Side-chain edits in a minibinder against an ArnR1-like winged helix protein

The target is an ArnR1-like winged helix-turn-helix domain-containing protein from the TACK group, possibly just one domain of it: MTQKRSRLEIYLDVLRAIRKGVNKPTRIMYKTNLSWKPLQEILESMTSQEIIKKIEVNKRKKYVITEKGLNVLRYFEEMMELINIEH

The starting binder is a 93-residue miniprotein: SDEEIIRAFTREVNEIVEAAKEASEEAKSGKISKEEKKKVIDQLILNLLVLFAEFPEQVKKEFPGDSAKAERIISRALREAARAFIELERLRQ

The site is mostly helical. Target Arg7, Leu8 and Tyr11 lie near the N-terminus, Ser45, Met46 and Gln49 sit on another helix, and a long C-terminal stretch presents Lys68, Asn71, Val72, Tyr75, Met79, Leu82 and Ile83. The binder meets this surface with its second helix, from Asp42 to Pro56, and its third, from Ile74 to Arg92. All structures and binding outcomes here are computed, and none is measured. Each variant is built on and compared with the reference, the best design so far, which at first is the starting binder.

With A53L in place, the binder is predicted to underperform the reference by a wide margin. Binder Ala53, on helix 2, rests against target Val72. Leucine keeps that contact and reaches target Lys68 and Asn71, while the neighboring binder Glu54 loses its packing against Lys68. The likely reading is that the helices approach closely here and a larger side chain wedges them apart.

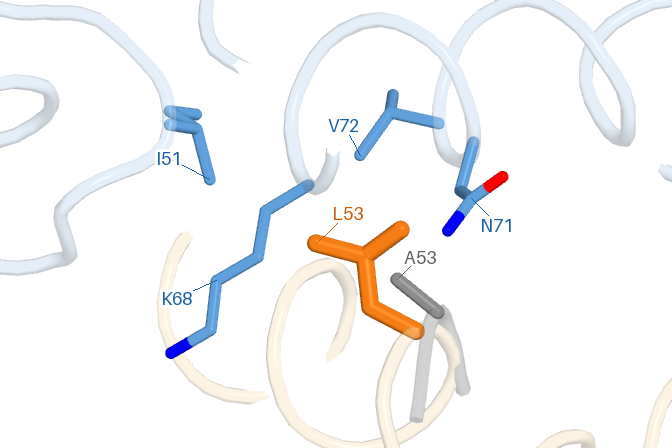
A53L beside target Ile51, Lys68, Asn71 and Val72, with the old side chain in gray, the new one in orange and target residues in blue. Throughout, dashed lines are the polar contacts of just the one model drawn; the text goes by what most predictions agree on, which may be fewer bonds.

Predicted binding by the E57M variant resembles that of the reference. Binder Glu57, on helix 2, only grazes target Asn71, and methionine does the same. With so little contact, the charge appears to count for little in this design.

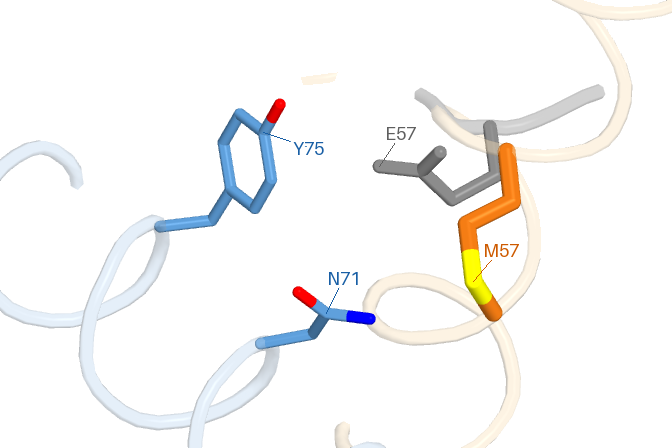
E57M with target Asn71 and Tyr75.

For the binder carrying E71A, the modelled association is on par with the reference. Binder position 71, on helix 3, has no lasting contact with the target as either glutamate or alanine. Binder Arg92 comes to lie against target Arg7, without evident benefit.

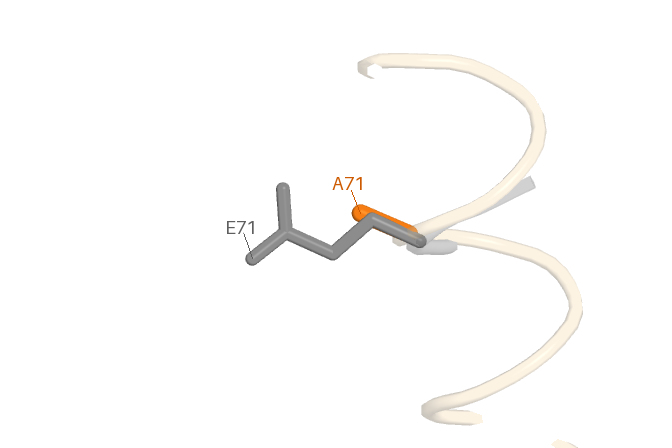
E71A, with no target residue close enough to be drawn.

E54I keeps predicted affinity at the level of the reference. Binder Glu54, on helix 2, lies against target Lys68 and forms a salt bridge with it, whereas isoleucine just brushes the lysine. The bridge thus seems dispensable, as often happens with exposed ion pairs, whose partners are well solvated anyway.

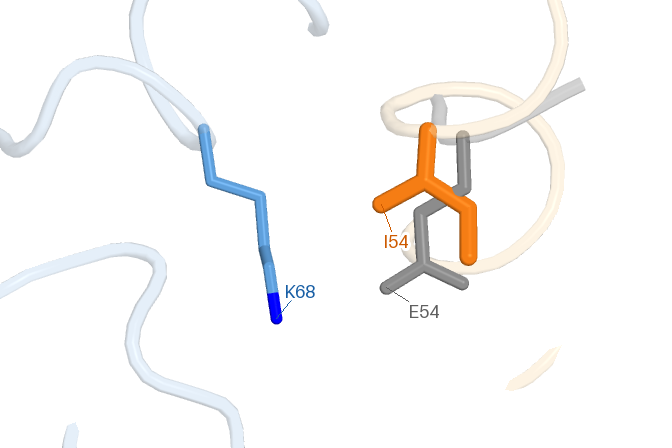
E54I next to target Lys68.

For F52K+A81I, the computed call is far worse. In the reference, binder Phe52 on helix 2 covers target Tyr75 and Met79, and Ala81 on helix 3 also meets Met79. The variant cannot be placed reliably on the target, so there are no new contacts to read. A charge in this nonpolar patch could be costly, as could a branched side chain in the space of a methyl group, but the pair does not separate the two.

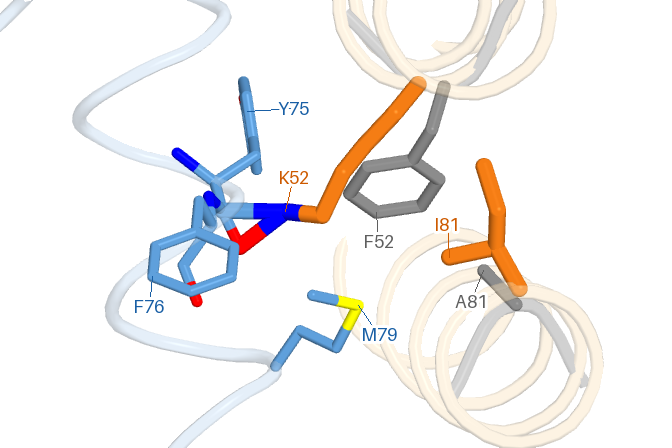
F52K+A81I with target Tyr75, Phe76 and Met79.

With L49R+A82E in place, the binder falls far short of the reference in the prediction. Binder Leu49 on helix 2 sits against target Leu8 and Tyr11, and Ala82 on helix 3 against target Leu82. Again no trustworthy bound arrangement emerges. Both edits put a charge where there was a hydrophobic contact, and the cost of stripping water from either could account for the loss.

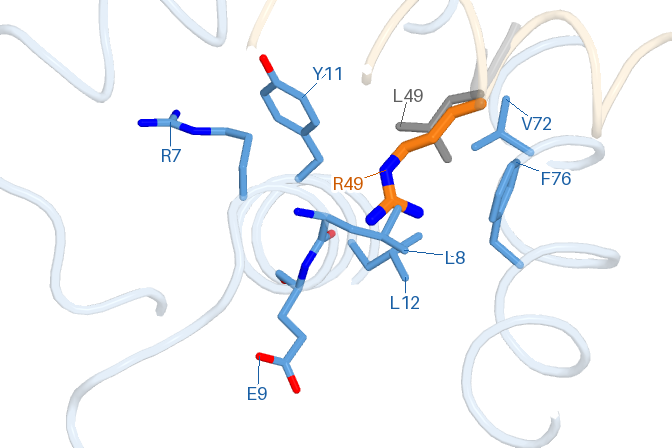
L49R laid onto the earlier design's pose, among target Arg7, Leu8, Glu9, Tyr11, Leu12, Val72 and Phe76.

Modelled binding by the A53E+A81R variant trails that of the reference. Binder Glu53 extends beyond target Val72 to Lys68 and Asn71, hydrogen-bonding to the asparagine, while Arg81 gives up the alanine's contact with target Met79. Binder Glu57 gains a hydrogen bond to target Tyr75 and Ala82 reaches Met79, but binder Phe52 comes off Tyr75, Leu78 off Met79 and Glu54 off Lys68. The polar gains apparently do not repay the disturbed packing. This fits a shortage of room at position 53, although the arginine may share the blame.

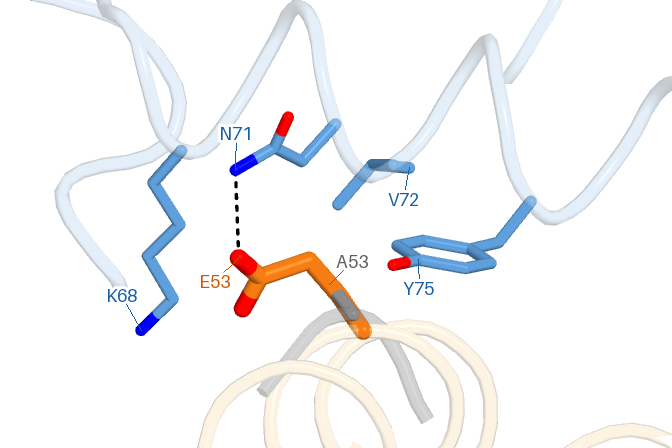
A53E with target Lys68, Asn71, Val72 and Tyr75.

For the binder carrying P56D, association is predicted to be strongly disfavored relative to the reference. Binder Pro56, on helix 2, lies against target Tyr75. Aspartate keeps that contact and adds a hydrogen bond to the tyrosine and a salt bridge to target Arg74, while binder Leu46 and Val50 reach target Ile51 and Leu49 reaches Met79. These gains do not explain the result. Perhaps the proline's rigid backbone helps shape this part of the binder, or its nonpolar ring suits the tyrosine better.

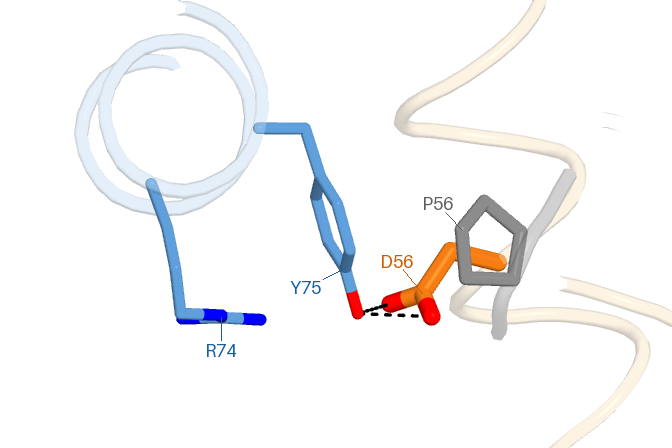
P56D with target Arg74 and Tyr75.

Taking the reference as the baseline, E57R leaves predicted affinity about the same. Binder residue 57 trades its glancing contact with target Asn71 for a salt bridge to target Glu67, and binder Gln43 gains a hydrogen bond to target Ser45. An added ion pair at the rim seems to buy as little as the one removed earlier cost.

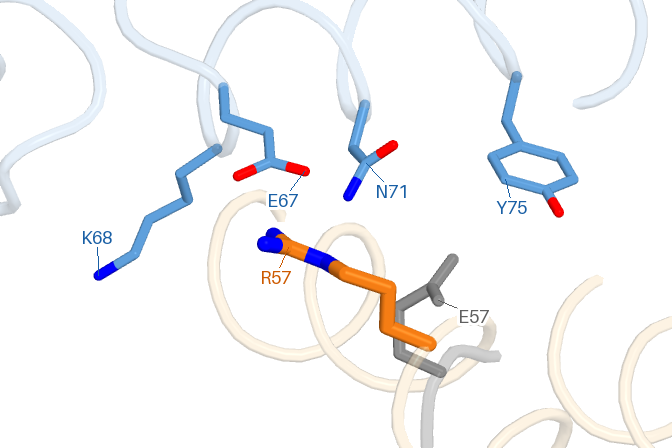
E57R with target Glu67, Lys68, Asn71 and Tyr75.

For K39R, the predicted call is no real difference. Neither lysine nor arginine at this helix 2 position holds a contact with the target, and the positive charge is preserved.

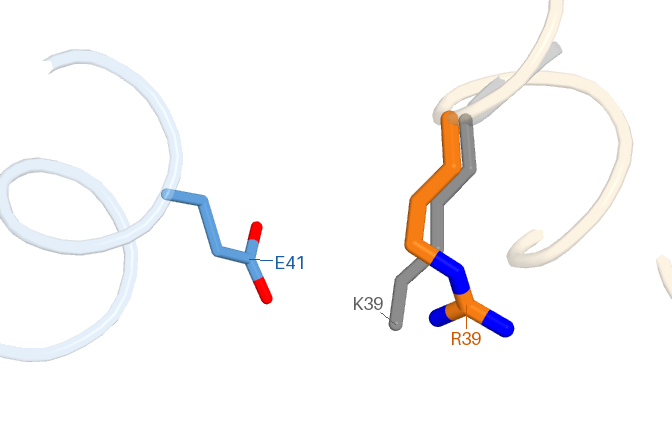
K39R near target Glu41.

With E89D in place, the binder is predicted to outperform the reference. Binder Glu89, on helix 3, lies against target Ser6 and Arg7 and hydrogen-bonds to the backbone of Arg7 and Leu8. Aspartate, shorter by a methylene, loses those bonds and only skims Ser6. Meanwhile binder Leu78 shifts from target Leu82 to Tyr75. The contacts offer no clear explanation, though the shorter side chain may let helix 3 settle differently. E89D is carried forward in the new reference.

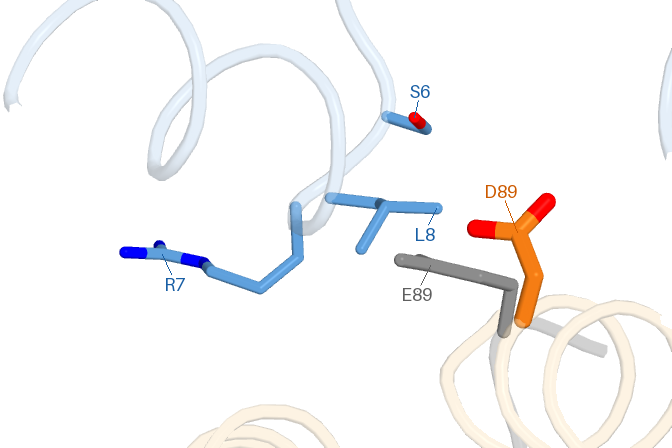
E89D with target Ser6, Arg7 and Leu8.

Binding by the V50N+P56G variant is computed to be weaker than that of the reference. On helix 2, Asn50 keeps the valine's contact with target Gln49 and adds hydrogen bonds to Gln49 and Lys68, while Gly56 retains hardly any of the proline's contact with target Tyr75. Binder Leu78 also leaves Tyr75, Ala53 moves from target Lys68 and Asn71 to Val72, and Glu57 picks up target Asn71 and Arg74. Uncovering the tyrosine and loosening the backbone would fit the earlier result at position 56, but the asparagine could contribute too.

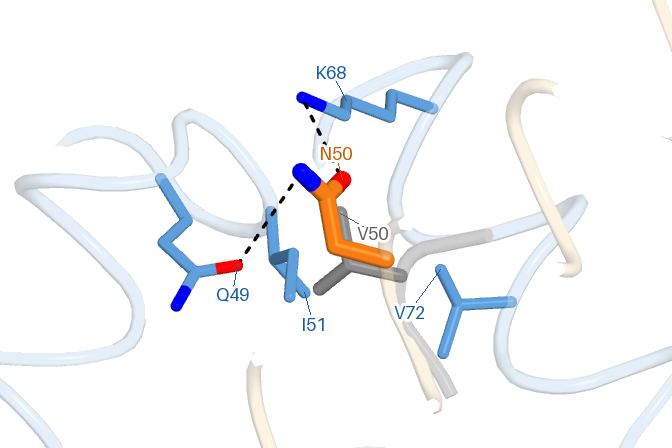
V50N with target Gln49, Ile51, Lys68 and Val72.

For the binder carrying E57M, now alongside Asp89, the modelled association is disfavored relative to the reference. Either side chain still only grazes target Asn71. The backbone hydrogen bond between binder Ala53 and Asn71 disappears, while binder Ala82 gains target Ile83. That lost bond may be the cost, though the link is uncertain. An edit that was neutral in one background need not stay so in another.

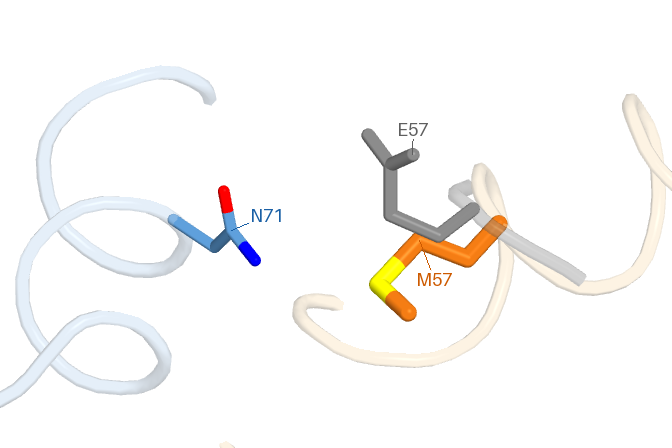
E57M beside target Asn71.

Relative to the reference, L46Y sharply lowers predicted affinity. Binder Leu46, on helix 2, nestles among target Tyr11, Ser45 and Met46, and tyrosine keeps only Ser45. Its neighbors suffer as well: binder Asp42 loses its backbone hydrogen bond to Tyr11, Ile45 its packing against Tyr11, and Asn47 its hydrogen bond to target Gln49. Binder Phe52 does reach target Phe76. The rigid ring is probably too large for the leucine's niche and dislodges this stretch of helix.

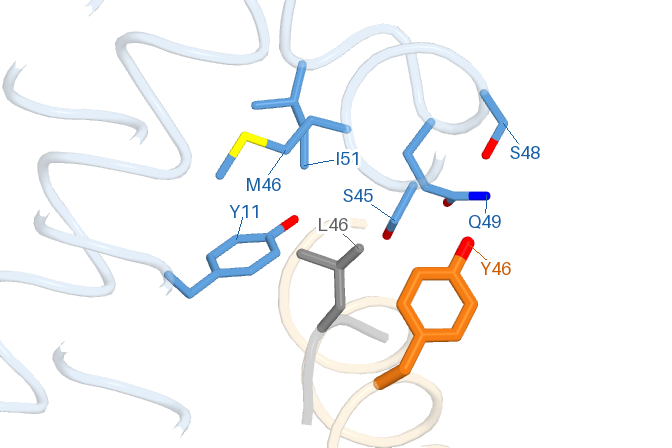
L46Y among target Tyr11, Ser45, Met46, Ser48, Gln49 and Ile51.

For D42F, the computed call is worse. Binder Asp42, on helix 2, lies against target Arg7, forms a salt bridge with it and has a backbone hydrogen bond to Tyr11. Phenylalanine spreads over Arg7, Leu8 and Tyr11 but makes neither polar interaction. Binder Ile45 loses Arg7 and Tyr11, and Leu46 loses target Ser45. Binder Glu35 takes over the pairing with Arg7 and Ala53 gains packing against target Asn71 and Val72, apparently without making up the loss. The aspartate may therefore matter for its compact fit as well as its charge.

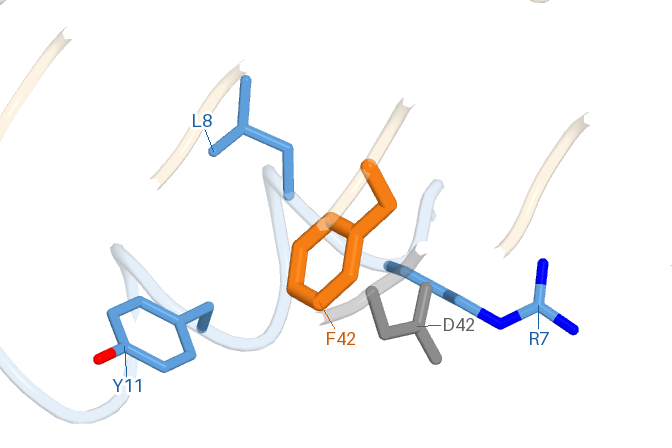
D42F with target Arg7, Leu8 and Tyr11.

With F52M+A53S in place, the binder is predicted to do better than the reference. Binder Met52 keeps the phenylalanine's contact with target Tyr75 and exchanges Met79 for Phe76. Ser53 rests against target Asn71 and Val72, where the alanine in this reference touches Lys68 and has a backbone hydrogen bond to Asn71. Binder Val50 reaches Lys68, and Glu57 and Lys60 hydrogen-bond to Tyr75, while Leu49 loses Phe76, Glu54 loses Lys68 and Ile74 loses Tyr75. A flexible hydrophobic residue beside one that is still small plausibly seats the helix better, but neither edit can be credited alone. Both join E89D in the reference.

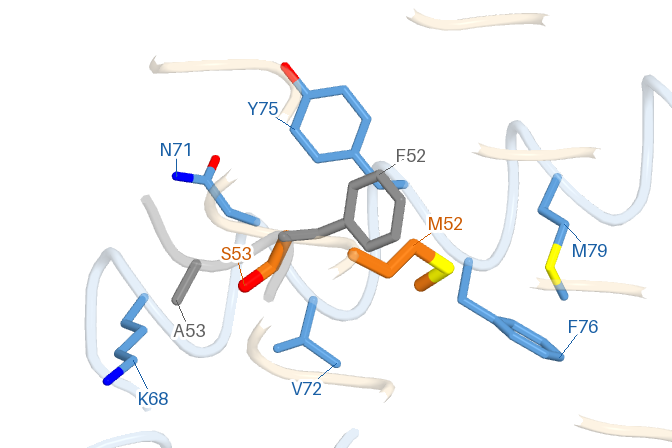
F52M+A53S with target Lys68, Asn71, Val72, Tyr75, Phe76 and Met79.

Predicted binding by the F85A variant surpasses that of the reference. Binder Phe85, on helix 3, touches target Leu8 and Met79, and the much smaller alanine still reaches both. Binder Leu49 moves from target Leu8 and Tyr11 to Phe76 and Met79, Ile45 leaves Leu8, and Ser53 gains a backbone hydrogen bond to target Asn71. This suggests that the ring takes up more room than the contact needs, and that removing it lets the binder settle toward the target's C-terminal stretch. F85A is carried forward.

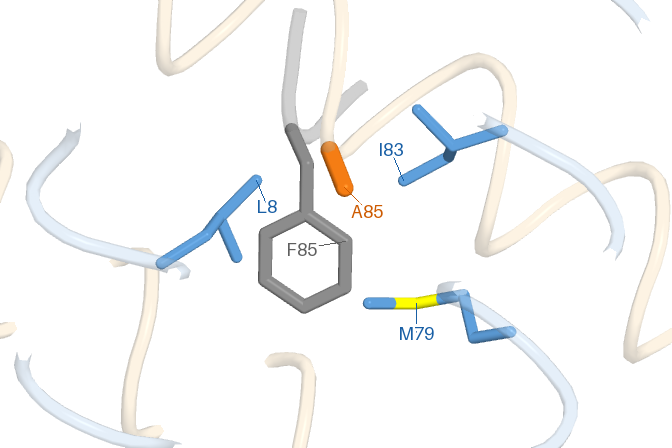
F85A with target Leu8, Met79 and Ile83.

For the binder carrying K60M, the computed association is on par with the reference. Binder Lys60, on helix 2, sits near the like charge of target Arg74. Methionine removes that apparent repulsion but finds no stable contact of its own. The two charges are presumably solvated well enough to matter little, and the lysine stays.

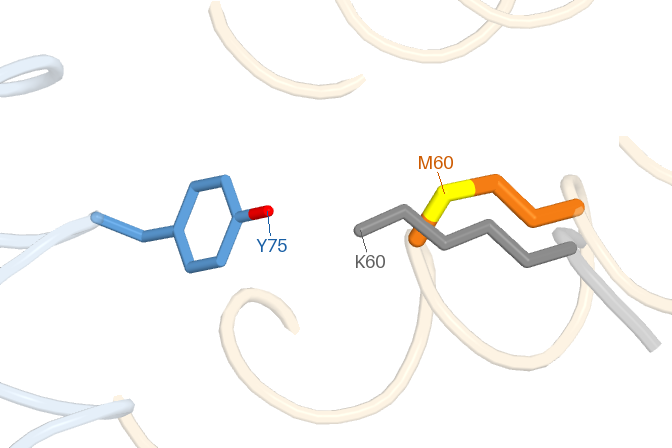
K60M near target Tyr75.

The best design overall carries F52M+A53S+F85A+E89D. It is predicted to bind far better than the starting binder, with a confidently modelled interface: SDEEIIRAFTREVNEIVEAAKEASEEAKSGKISKEEKKKVIDQLILNLLVLMSEFPEQVKKEFPGDSAKAERIISRALREAARAAIELDRLRQ

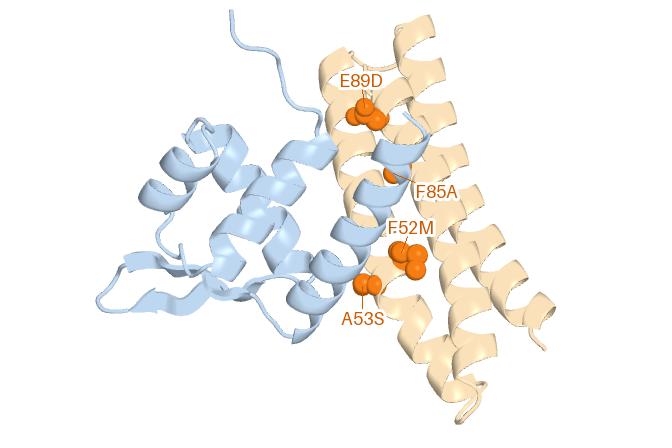
The final complex, with the target in pale blue, the binder in pale orange and the side chains that differ from the start as orange spheres.

For this target, the predictions favor a close, largely nonpolar fit with side chains of modest size. At one end, they favor a compact acid at binder position 42 against target Arg7, with Ile45 and Leu46 against Tyr11 and Asn47 hydrogen-bonded to Gln49. Aromatic rings at 42 or 46 are best avoided. In the middle, binder Leu49 meets target Phe76 and Met79, Val50 meets Ile51 and Lys68, and Pro56, worth keeping, lies against Tyr75. Position 53 appears to need a small residue facing target Asn71 and Val72. Serine there is favored together with methionine at 52, although the methionine has no persistent target contact in the final model.

On helix 3, binder Leu78, Ala82, Ala85 and Ile86 cover the surface formed by target Leu8, Met79, Leu82 and Ile83. Alanine is favored over phenylalanine at 85, and aspartate over glutamate at 89. Charges at binder positions 49, 52, 53, 81 and 82 all occur in disfavored variants, though only in paired edits, so they warrant caution without being individually ruled out. The charge changes tried at peripheral positions 54, 57, 60 and 71 bring no predicted gain. Extra hydrogen bonds or salt bridges seem a poor trade here whenever they disturb how the helices sit together.